The target is ribosomal protein S18 acetylase RimI, from the Terrabacteria group.

Target sequence: MHIRRLNPEDAMSFRELRLRALKDHPDAFGTSYEEAANLSIEKTAEKLKPSPDAFVLGAFDEAGKLVGMVGFHREKGMKKRHKGVIWGMYCLPECRGKGVGKALLAEAVKRARKMKGLELITLRVVASNDPAKNLYLSVGFRTWGKEPRSLKIGSRYMDQELMVLDFG

Starting nanobody: QVQLQESGGGLVQAGGSLRLSCVASGRSLSDNTMVWFRQAPGKERKFVAAIKGGATIYAESVKGRFTISRDNAKNTVHLQMNSLKPEDTAVYYCHSYNYLRSESYWGKGTQVTVSS

All structures and binding outcomes here are computed predictions, not measurements.

## Position 102

What does Ser102→Asp do in the binder's CDR3? By the model, it makes binding more likely. Serine's hydrogen bond to target Arg20 becomes a salt bridge, which apparently outweighs the nearby negative charge of target Glu94. This mutant becomes the baseline, the design on which further mutations are made.

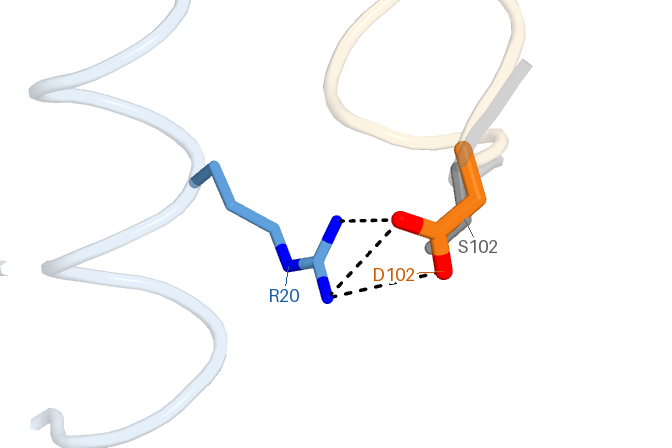
Ser102→Asp beside target Arg20, with the old side chain gray, the new one orange and the target blue. The close-ups each come from a single predicted structure, whose polar contacts are dashed; only those that persist from model to model count as bonds in the text.

## Positions 99 and 102

How does CDR3 take Tyr99→Val with Asp102→Ser? The mutant is far less likely to bind, and the model cannot place it reliably. In the baseline, Tyr99 lies against target Glu16, Leu17, Lys65, Leu66 and Leu92. Valine is probably too short for that site, though the return to serine also gives up the salt bridge to target Arg20.

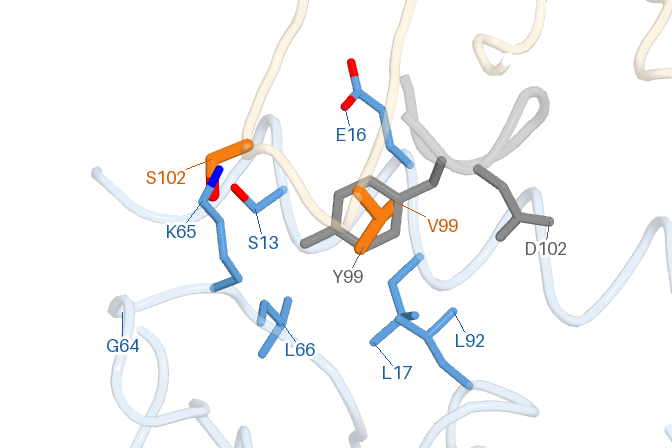
Tyr99→Val and Asp102→Ser, with target residues including Glu16, Leu17, Leu66 and Leu92.

## Positions 52 and 59

What about Lys52→Trp with Ala59→Glu, both in CDR2? Predicted binding becomes much less likely, and the pose is uncertain. Tryptophan may crowd the spot where lysine meets target Met12 and Glu16, while glutamate may repel target Glu9, which alanine only grazes. Their effects cannot be separated.

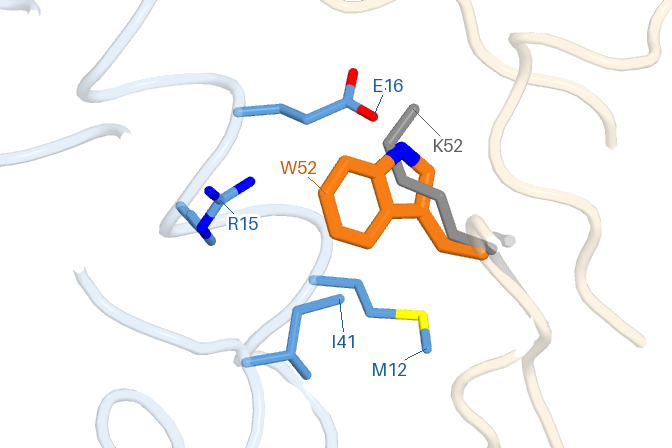
Lys52→Trp overlaid on the baseline pose, near target Met12, Arg15, Glu16 and Ile41.

## Position 99

Does Tyr99→Phe, which removes only a hydroxyl, matter? The model finds this mutant far less likely to bind and gives it no dependable pose. Tyrosine hydrogen-bonds to the backbone of target Leu66, a link that phenylalanine cannot make and that plausibly anchors CDR3.

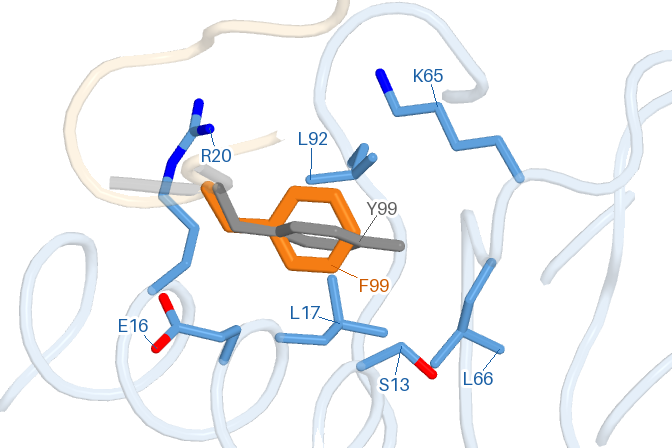
Tyr99→Phe among target Glu16, Leu17, Leu66 and Leu92.

## Positions 102 and 104

What if Asp102→Asn and Ser104→Glu move the negative charge along CDR3? Binding is far less likely, by the model. Asparagine reduces the salt bridge with target Arg20 to a hydrogen bond. Glutamate pairs with target Lys65 but also approaches the acidic target Asp61. Either the weaker link or the repulsion could be responsible.

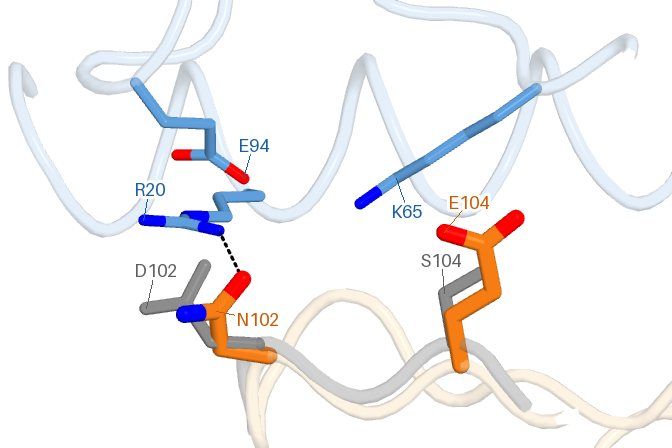
Asp102→Asn and Ser104→Glu, with target Arg20, Lys65 and Glu94.

## Position 51

How does Ile51→Glu fare in CDR2? The predicted chance of binding hardly moves, and the baseline keeps isoleucine. Both side chains only brush target Met12, so the interface probably feels little of the new charge.

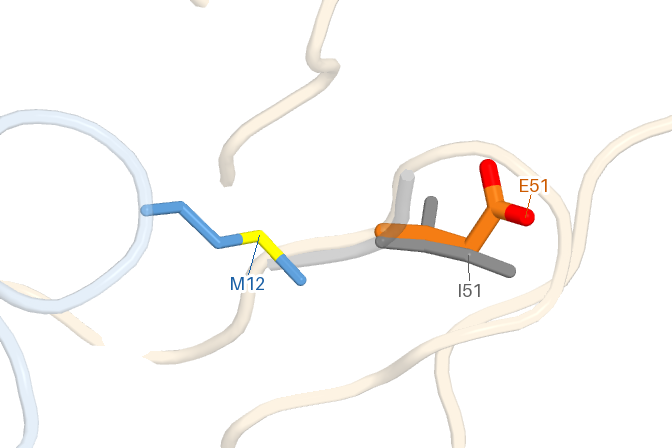
Ile51→Glu near target Met12.

## Positions 55 and 104

What follows from Ala55→Asp in CDR2 with Ser104→Gly in CDR3? The model rates the pair less likely to bind. Aspartate gains a salt bridge to target Arg15, but glycine lets go of target Lys65. Elsewhere, binder Thr33 loses its hydrogen bond to target Glu16, and binder Lys52 and Tyr99 lose packing against target Met12 and Leu66, respectively. These scattered losses seem to outweigh the gain.

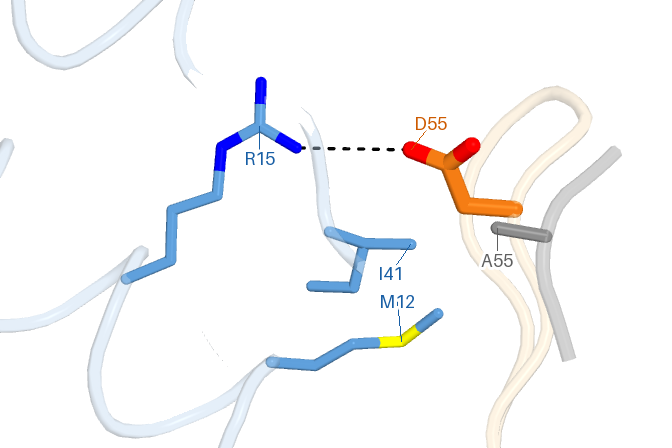
Ala55→Asp with target Met12, Arg15 and Ile41.

## Positions 33 and 57

And Thr33→Ile in CDR1 with Ile57→Met in CDR2? This mutant is computed to be much less likely to bind, with no trustworthy pose. Isoleucine cannot replace threonine's hydrogen bond to target Glu16, and flexible methionine may fit target Met12 and Ile41 less snugly than the branched Ile57. Either could account for the drop.

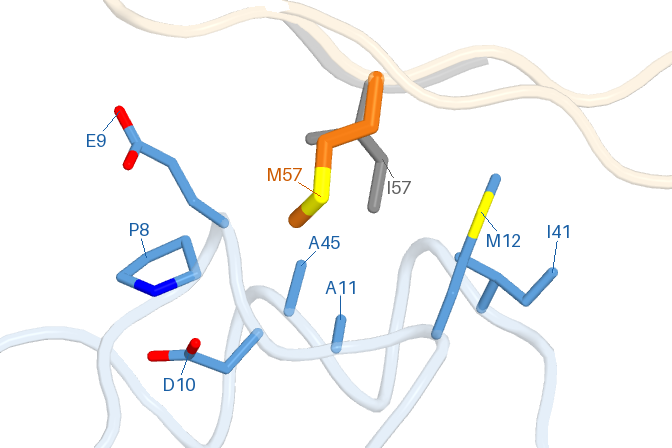
Ile57→Met overlaid on the baseline pose, near target Glu9, Met12 and Ile41.

## Position 97

What does a larger CDR3 ring, Tyr97→Trp, bring? It leaves the nanobody far less likely to bind, by the model. Tryptophan reaches target Met12 but drops tyrosine's hydrogen bond to the backbone of target Ser13. Binder Thr33 and the backbone of binder Tyr99 also lose their hydrogen bonds to target Glu16, suggesting that the bulk displaces its neighbors.

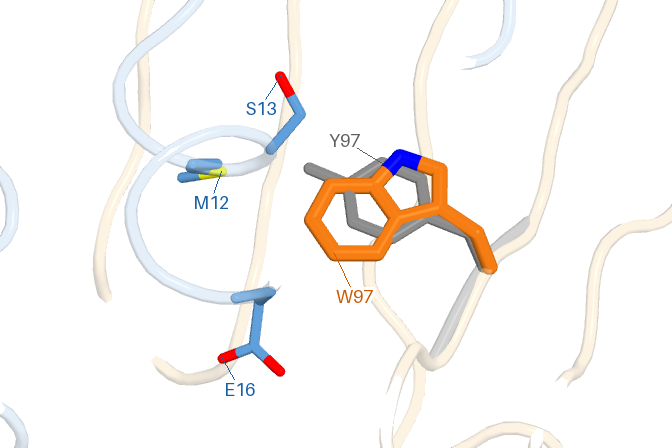
Tyr97→Trp against target Met12, Ser13 and Glu16.

## Position 104

How does Ser104→Phe play out in CDR3? The model judges binding more likely, and Phe104 joins Asp102 in the baseline. The position still rests against target Lys65, whose long hydrocarbon stem plausibly suits a broad ring. Meanwhile, binder Tyr99 trades contact with target Lys65 for target Ser13, and binder Ala55 settles against target Ile41.

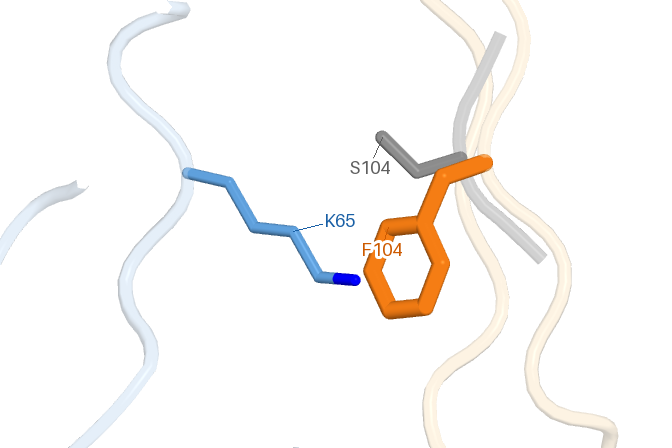
Ser104→Phe beside target Lys65.

## Position 58

Does removing a CDR2 hydroxyl, with Tyr58→Phe, change anything? The mutant is predicted to be about as likely to bind as the baseline, which keeps tyrosine. Either ring only skims target Glu9, so this hydroxyl appears to do little at the interface.

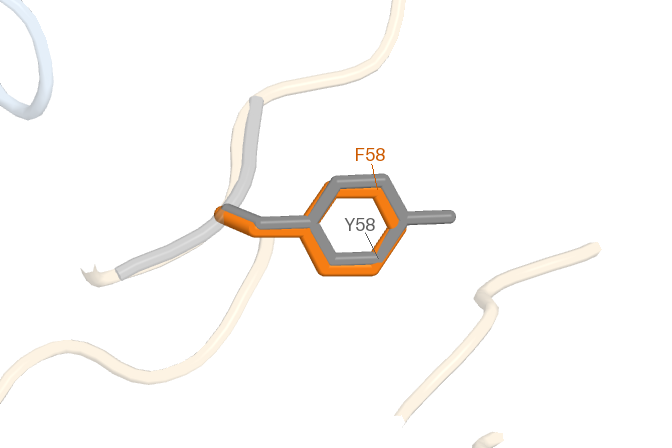
Tyr58→Phe, with no target residue close enough to draw.

## Positions 50 and 99

What happens when Ala50→Thr in CDR2 accompanies Tyr99→Leu in CDR3? The modelled likelihood of binding falls sharply, and no clear pose emerges. Leucine is hydrophobic but lacks tyrosine's ring and its hydroxyl for the backbone of target Leu66. That fits the earlier mutants at 99, although threonine's added bulk near target Met12 may contribute.

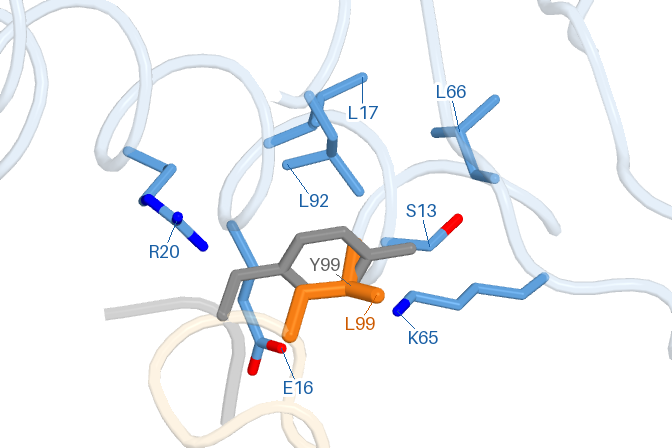
Tyr99→Leu among target Glu16, Leu17, Leu66 and Leu92.

## Position 57

What does Ile57→Lys do in CDR2? By the model, binding becomes far less likely, with no reliable placement on the target. Isoleucine sits against the nonpolar target residues Met12 and Ile41. A lysine there would probably have to shed water from its charge for little in return.

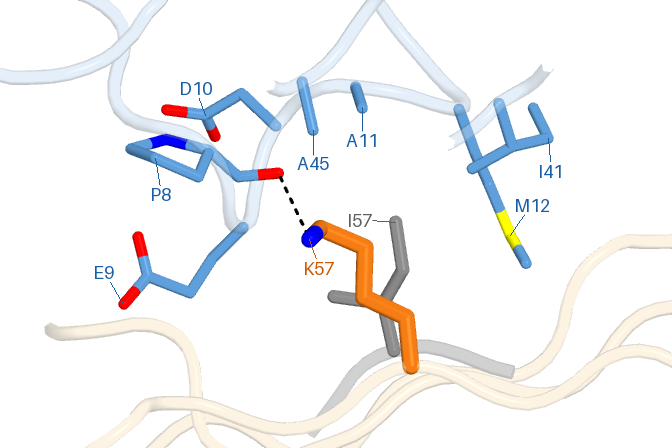
Ile57→Lys near target Pro8, Glu9, Met12 and Ile41.

## Positions 52 and 97

Where do Lys52→Gly in CDR2 and Tyr97→Phe in CDR3 lead? Together they make predicted binding more likely, and both enter the baseline. Glycine gives up the salt bridge to target Glu16. Phenylalanine loses the hydrogen bond to the backbone of target Ser13, but now touches target Met12 as well as Ser13 and Glu16. Binder Asp102 also gains a salt bridge to target Lys65. Smaller side chains may let the surfaces fit better, though neither mutation can be credited alone.

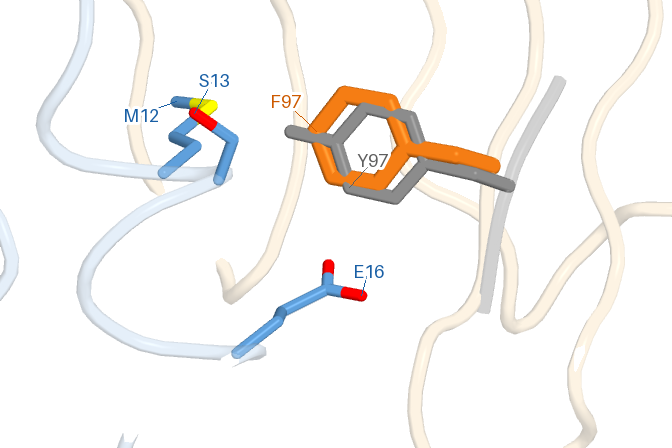
Tyr97→Phe against target Met12, Ser13 and Glu16.

## Position 99 revisited

How does Tyr99→Phe fare on this baseline? It is less likely to bind, by the model, though the drop is smaller than before. The ring stays in its site, and the backbone keeps its hydrogen bonds to target Glu16 and Arg20. The bond to the backbone of target Leu66 disappears, again pointing to the hydroxyl. Binder Leu100 also slips off target Tyr33.

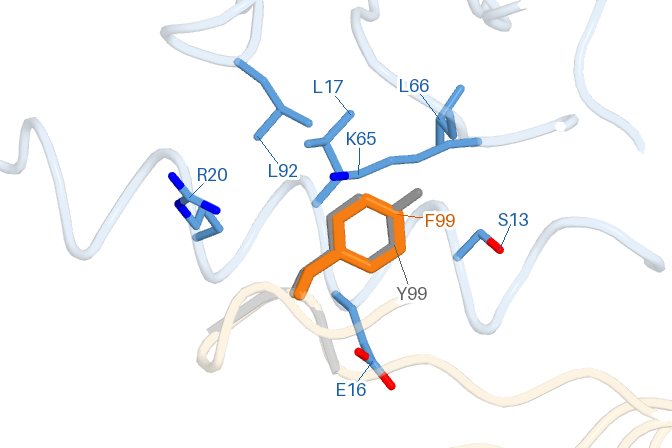
Tyr99→Phe with target Glu16, Arg20, Leu66 and Leu92.

## Position 104 revisited

What if Phe104→Leu swaps a CDR3 ring for a branched chain? The model makes binding much less likely. Leucine loses target Lys65 and only grazes target Glu16, while binder Tyr99 loses contact with target Ser13. Shape and reach seem to matter here beyond being hydrophobic.

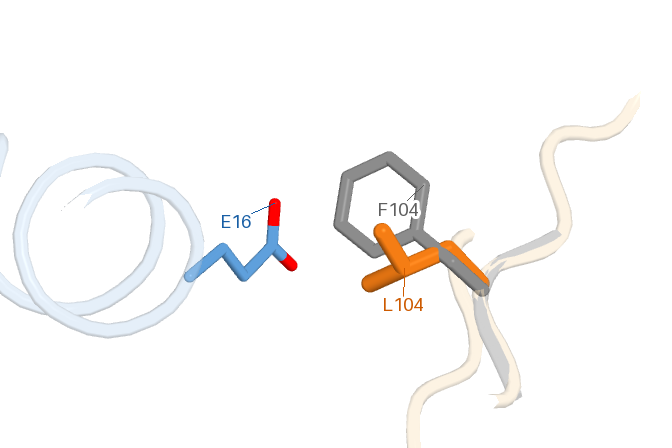
Phe104→Leu near target Glu16, with the old binder overlaid on the new pose.

## Position 100

How does CDR3 respond to Leu100→Arg? The mutant comes out less likely to bind in the prediction. Leucine lies against target Arg20, Lys23 and Tyr33, whereas arginine keeps only a faint touch on that tyrosine, perhaps repelled by the two basic residues. Binder Asp102 also loses its salt bridge to target Lys65.

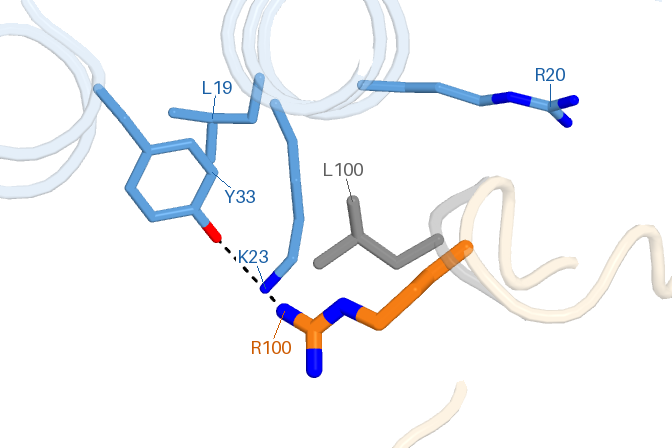
Leu100→Arg with target Leu19, Arg20, Lys23 and Tyr33.

## Position 97 revisited

What about a polar ring in CDR3, Phe97→His? Binding is about equally likely, by the model, and phenylalanine stays. Histidine hydrogen-bonds to target Ser13 and Glu16 but gives up packing against target Met12 and Glu16, and binder Asp102 loses its bridge to target Lys65. Gains and losses appear to cancel.

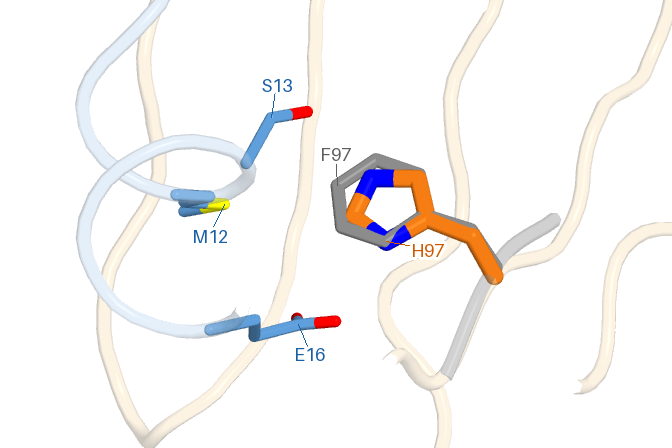
Phe97→His beside target Met12, Ser13 and Glu16.

## What the target wants

The best design carries Lys52→Gly, Tyr97→Phe, Ser102→Asp and Ser104→Phe. The model is confident of its interface and finds it far more likely to bind than the starting nanobody.

Final sequence: QVQLQESGGGLVQAGGSLRLSCVASGRSLSDNTMVWFRQAPGKERKFVAAIGGGATIYAESVKGRFTISRDNAKNTVHLQMNSLKPEDTAVYYCHSFNYLRDEFYWGKGTQVTVSS

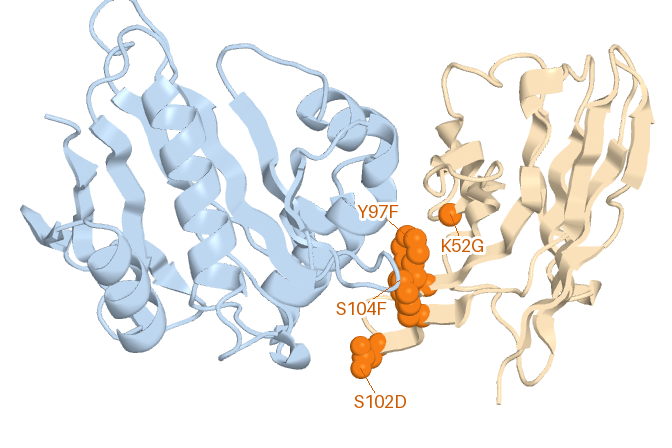
The final complex, with the target pale blue, the binder pale orange and the mutated side chains as orange spheres.

The predictions favor a CDR3 built around Tyr99, with its ring against target Leu17, Leu66 and Leu92 and its hydroxyl bonded to the target backbone. Around it, they favor Asp102 for target Arg20 and Lys65, an aromatic Phe104 along that same lysine, and a nonpolar Leu100 against target Arg20, Lys23 and Tyr33. Binder position 97 suits a modest ring, phenylalanine or histidine.

Outside CDR3, they favor keeping the hydrophobic Ile57 on target Met12 and Ile41, and probably Thr33 for its hydrogen bond to target Glu16. Binder position 52 can be glycine, at least alongside Phe97, and the mutations tried at 51 and 58 matter little. The model argues against replacing binder Tyr99, and against tryptophan at 97, leucine at 104 and positive charge at 57 or 100.